# Swaps in a minibinder against thioredoxin

The target was thioredoxin from Bacillota.

Target sequence: MREITDKEFYELSKTDSVKLFDFWAPWCGPCKMLAPVLEEVSNELTNIEFYKLNVDENQEAASEYGVMSIPTLLIMKNGEVLAEKSGYLPKEALKEFLSKY

Starting minibinder: GYEEAKEFMKELEENAKSPKPRSDEEKFEAFVDFWENASEDTRKALIENFNENFGADLNEEEMIETIETLRKYLAQ

Backbone model:
């Protein structure tokens, strides 16, 4: 999964495709457990673009979009938030969550 | 049982403060190994502690799926 900056987040979130942004940090155990799940799902759901944003280095997007805990998955298209999900999910639950996009 | 699962999860999270913290791969290996060798009662307690600490709501089948995901990652 591609790691991005705040600047890239603002550019990508406005585009026409469905995108998942993973807000994470290196010290976050549940974020680390979620990373393999996201990688598998990203290989299976090719209609969704997957990105990750390290909140220790990139604080603007997390603040603006009210990300109060990590991991948080933010689903966006055309500058709009379609969904938000916090905490750990296993693979099939994540696929079900994303199935409506 | 419960105390064993609680202590395991605590040690896993606290390792980040040690002078020689484990890599993510080492933490995943430890988690898988603990699960594989745990009694039924300890597995149930591990699921409860995992859900509380990781903001999850896994049942046993979903934890088994999580173990499989970690095994696949480690095999790369």

All structures and binding effects here were computed, and confirming them would take experiments.

## Round 1: Y73F

Binder Y73, in helix 4, rested against target P36. Swapping it for phenylalanine left predicted affinity about level. F73 kept the contact, suggesting that the hydroxyl added little. The starting sequence remained the working design.

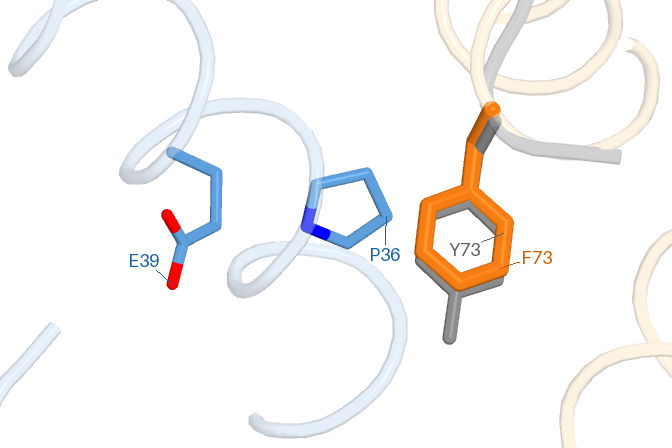
Y73F near target P36 and E39, with the old side chain gray, the new one orange and target residues blue. Throughout, dashed lines are the polar contacts of just the one model drawn; only those that persist from model to model count as bonds in the text.

## Round 2: L58I and L70D

Binder loop residue L58 touched target Y88 and P90, while L70 in helix 4 met target M33. With isoleucine and aspartate in their places, predicted affinity fell sharply. No reliable binding arrangement emerged. Burying a charge against methionine was a plausible cause, though neither swap was tested alone.

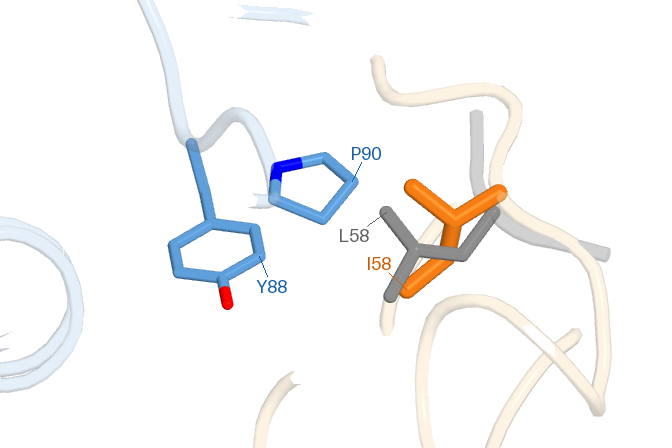
L58I beside target Y88 and P90, with the variant overlaid on the earlier pose.

## Round 3: E65A and L70F

Binder E65, in helix 4, hydrogen-bonded to the backbone of target K91 and E92, and binder L70 touched target M33. Changing them to alanine and phenylalanine was predicted to be severely damaging. The binder could not be placed confidently. Lost hydrogen bonds, crowding by the ring, or both may have been responsible.

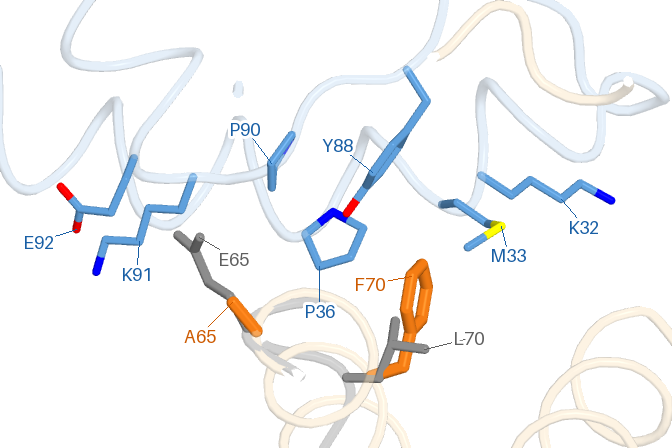
E65A and L70F among target K32, M33, P36, Y88, P90, K91 and E92.

## Round 4: T69K and K72E

In binder helix 4, T69 lay against target P36 and V37, and K72 formed a salt bridge with target E40. The swaps to lysine and glutamate were predicted to weaken binding greatly, and the docking became uncertain. K69 may have fitted poorly on the nonpolar patch, or E72 may have repelled target E40.

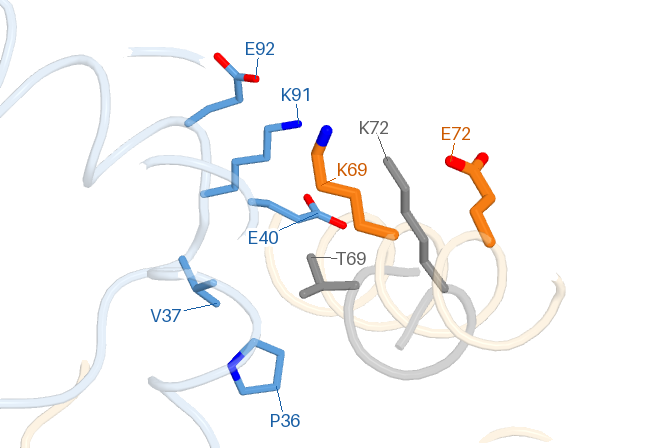
T69K and K72E overlaid on the earlier pose, with target P36, V37, E40, K91 and E92.

## Round 5: F31A

Binder F31 reached from helix 2 to target M33. Predicted affinity fell when it became alanine. A31 made no lasting contact, and binder F54 lost its backbone hydrogen bond to target Y88. The ring probably both covered the methionine and supported neighbouring contacts.

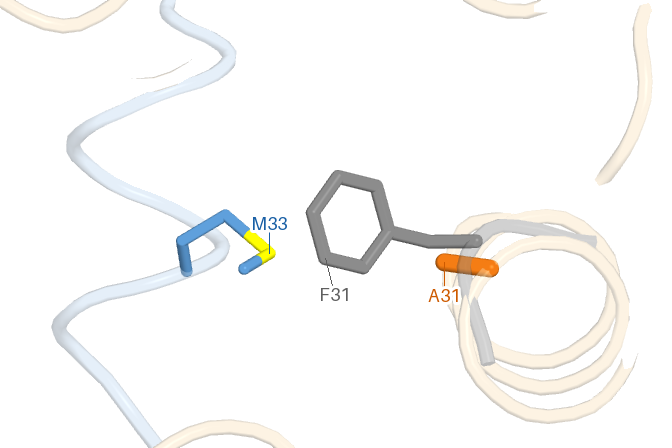
F31A beside target M33.

## Round 6: E13R

Binder E13, in helix 1, had no persistent target contact. Arginine was predicted to be tolerated, without a clear gain. R13 made no lasting contact either, which likely explained why reversing the charge mattered little.

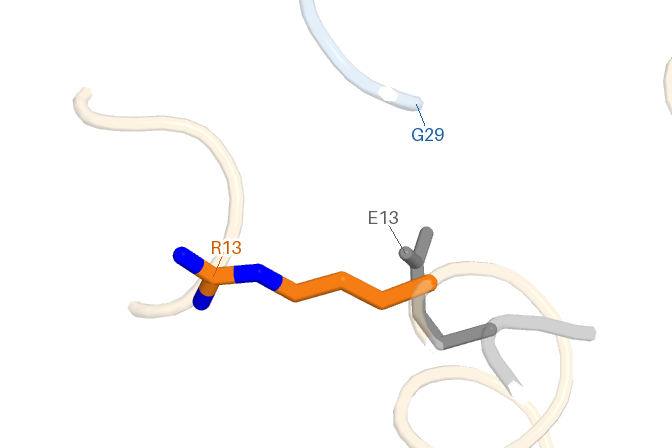
E13R with target G29.

## Round 7: L58Q and T66M

Binder L58 touched target Y88 and P90, while T66 in helix 4 pressed against that tyrosine and hydrogen-bonded to it. Introducing glutamine and methionine made predicted affinity fall steeply. No dependable pose was found. Either a more polar loop residue or the loss of threonine's compact shape and hydroxyl could have spoiled the fit around target Y88.

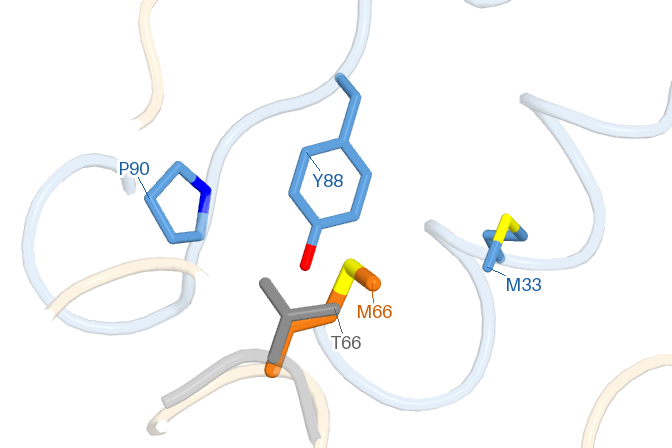
T66M with target M33, Y88 and P90.

## Round 8: E29K and G55Q

Binder E29, in helix 2, lacked a stable target contact, and loop residue G55 only grazed target S86, G87 and Y88. Together, lysine and glutamine were predicted to strengthen binding. Q55 settled against target G87, while K29 stayed out of the interface. The added packing may have helped, but its effect could not be separated from the charge reversal. Both swaps entered the working design.

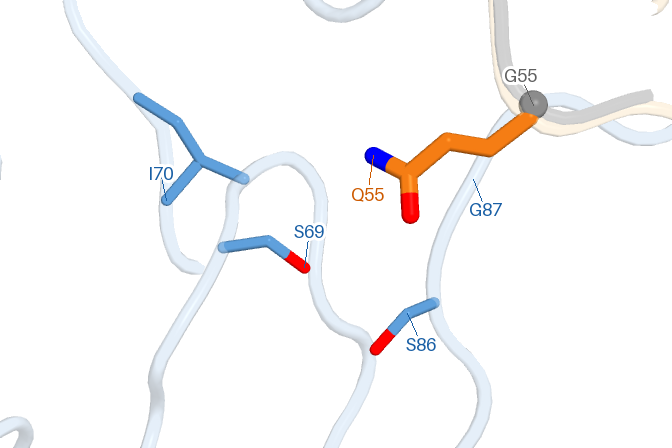
G55Q with target S69, I70, S86 and G87.

## Round 9: F50A

Binder F50, in helix 3, spanned target M33 and Y88. Alanine was predicted to be highly damaging relative to the new working design. A50 held neither contact, presumably because a methyl group could not reach them.

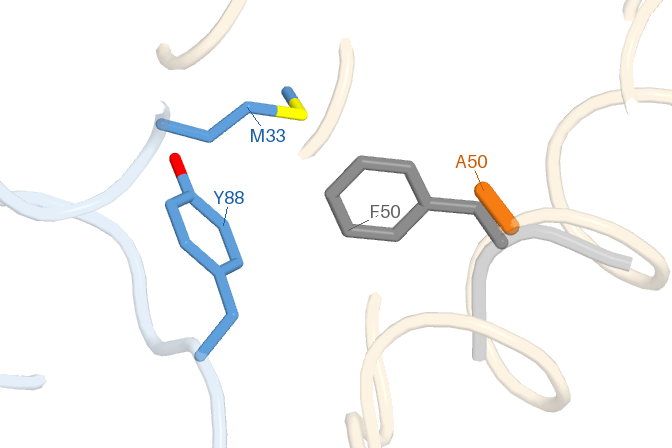
F50A near target M33 and Y88.

## Round 10: F50M

The same binder ring between target M33 and Y88 was next swapped for methionine. Predicted affinity was essentially unchanged. M50 touched both residues, although binder E65 lost its hydrogen bond to the backbone of target K91. A long, flexible nonpolar chain apparently could stand in for the ring. The working design kept F50.

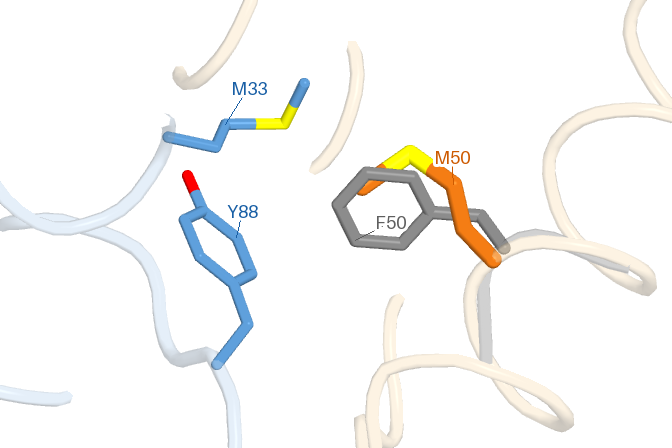
F50M near target M33 and Y88.

## Round 11: N53F

Binder N53, in helix 3, only brushed target P30. Phenylalanine was predicted to leave binding much the same. F53 found no steady partner, so the extra nonpolar surface probably went unused, and the swap was not kept.

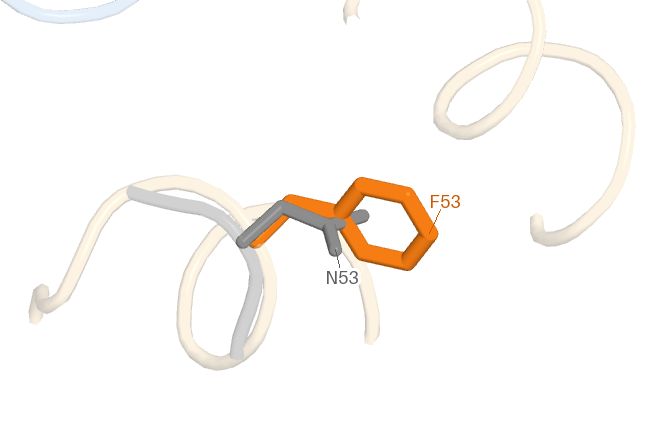
N53F, with no target residue near enough to draw.

## Round 12: F28I

Binder F28, in helix 2, covered target K32, M33 and P36. Isoleucine was predicted to weaken binding. I28 merely skimmed those residues. Binder L70 gained contact with target P36, but binder F50 and Q55 parted from target M33 and G87, respectively. The shorter, branched side chain seemed to change how the binder sat.

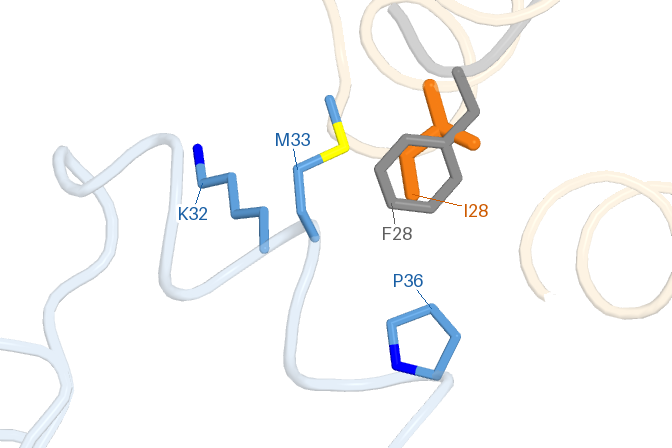
F28I with target K32, M33 and P36.

## Round 13: Q55F

Binder Q55, which lay against target G87, became phenylalanine. Predicted affinity fell heavily, and the complex had no trustworthy arrangement. A rigid ring may have been too bulky so close to the target's backbone.

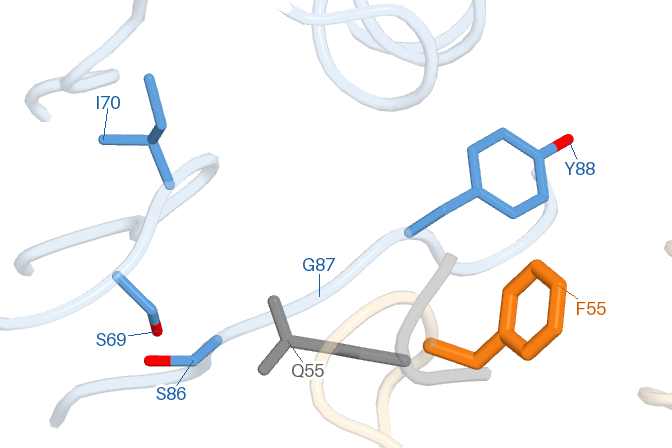
Q55F with target S69, I70, S86, G87 and Y88.

## Round 14: F54Q and Q55M

Binder F54, in helix 3, covered target G29, P30 and M33 and shared a backbone hydrogen bond with Y88; binder Q55 touched target G87. Swapping them for glutamine and methionine was predicted to be damaging. Q54 kept the hydrogen bond but packed only against target P30. M55 touched target P30 and G87 and made its own backbone bond to Y88. These additions may not have offset the missing ring, though the swaps were not separated.

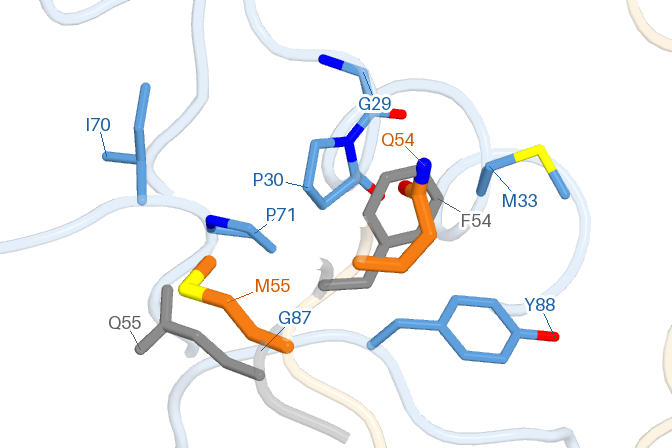
F54Q and Q55M among target G29, P30, M33, I70, P71, G87 and Y88.

## Round 15: K27R

Binder K27, in helix 2, had no consistent target contact. The change to arginine was predicted to be advantageous. R27 lay against target K32. Since both were positively charged, the benefit more likely came from packing along the lysine's hydrocarbon stem than from electrostatics. K27R joined the working design.

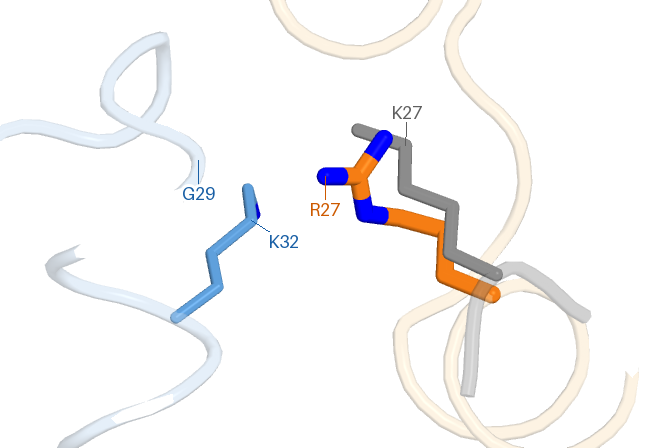
K27R with target G29 and K32.

## Round 16: F50L

Binder F50, still bridging target M33 and Y88, was swapped for leucine. This was predicted to weaken binding severely. L50 scarcely reached target M33. Binder T66 gained contact with that methionine, but binder L70 lost it, and Q55 left target G87. Taken with alanine and methionine, the result suggested that this position needed reach as well as nonpolar character.

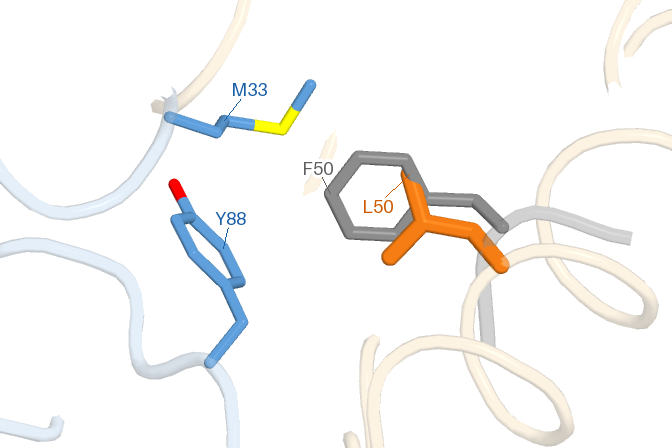
F50L near target M33 and Y88.

## Round 17: A16P

Binder A16, in helix 1, lightly touched target P26, W27 and G29. With proline there, predicted affinity fell. P16 had no lasting target contact, and binder D24 replaced R27 against target K32. Proline lacks the backbone hydrogen used in helical bonding, so it may have distorted helix 1 and shifted nearby residues.

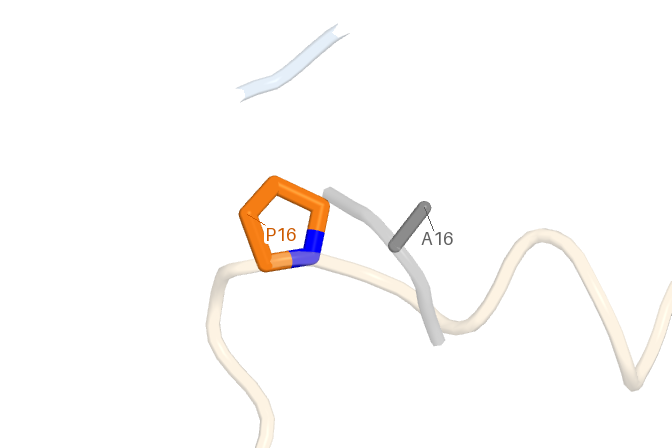
A16P with the old binder overlaid on the new pose and no target residue near enough to draw.

## The final design

The best design came from round 15 and carried K27R, E29K and G55Q. Its predicted affinity was far above that of the start, and its interface was modelled with confidence.

Final sequence: GYEEAKEFMKELEENAKSPKPRSDEERFKAFVDFWENASEDTRKALIENFNENFQADLNEEEMIETIETLRKYLAQ

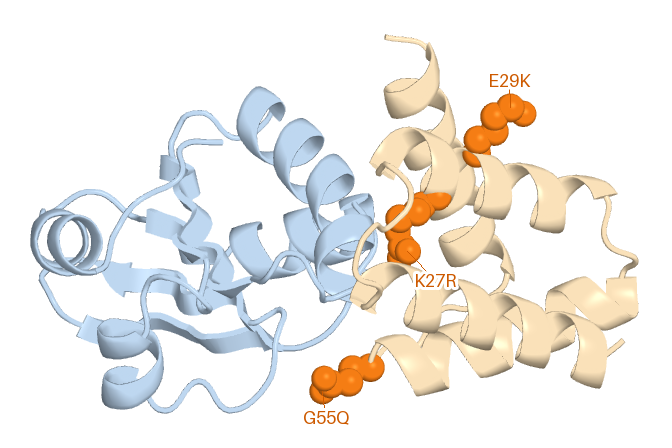
The whole final complex, with the target pale blue, the binder pale orange and the side chains changed by K27R, E29K and G55Q as orange spheres.

## What this target wants

The predictions favored a nonpolar cluster around target M33, built from binder F28, F31, F50, F54 and L70. Rings did better than the smaller replacements tried at binder positions 28 and 31, while position 50 accepted phenylalanine or methionine. Either tyrosine or phenylalanine served at position 73, against target P36.

The favored design also surrounded target Y88 with binder F50, A56 and L58, and hydrogen-bonded to it through T66 and the F54 backbone. Binder E65 held the backbone of target K91 and E92. At the edges, the predictions preferred binder R27 against target K32 and, tested only together with K29, binder Q55 against target G87.

They disfavored shortening binder F28 or F31, alanine or leucine at 50, phenylalanine at 55 and proline at 16. On the weaker evidence of paired swaps, they also argued against charge or extra bulk at 70, lysine at 69 with glutamate at 72, losing the ring at 54, and removing the hydrogen-bonding side chains at 65 and 66.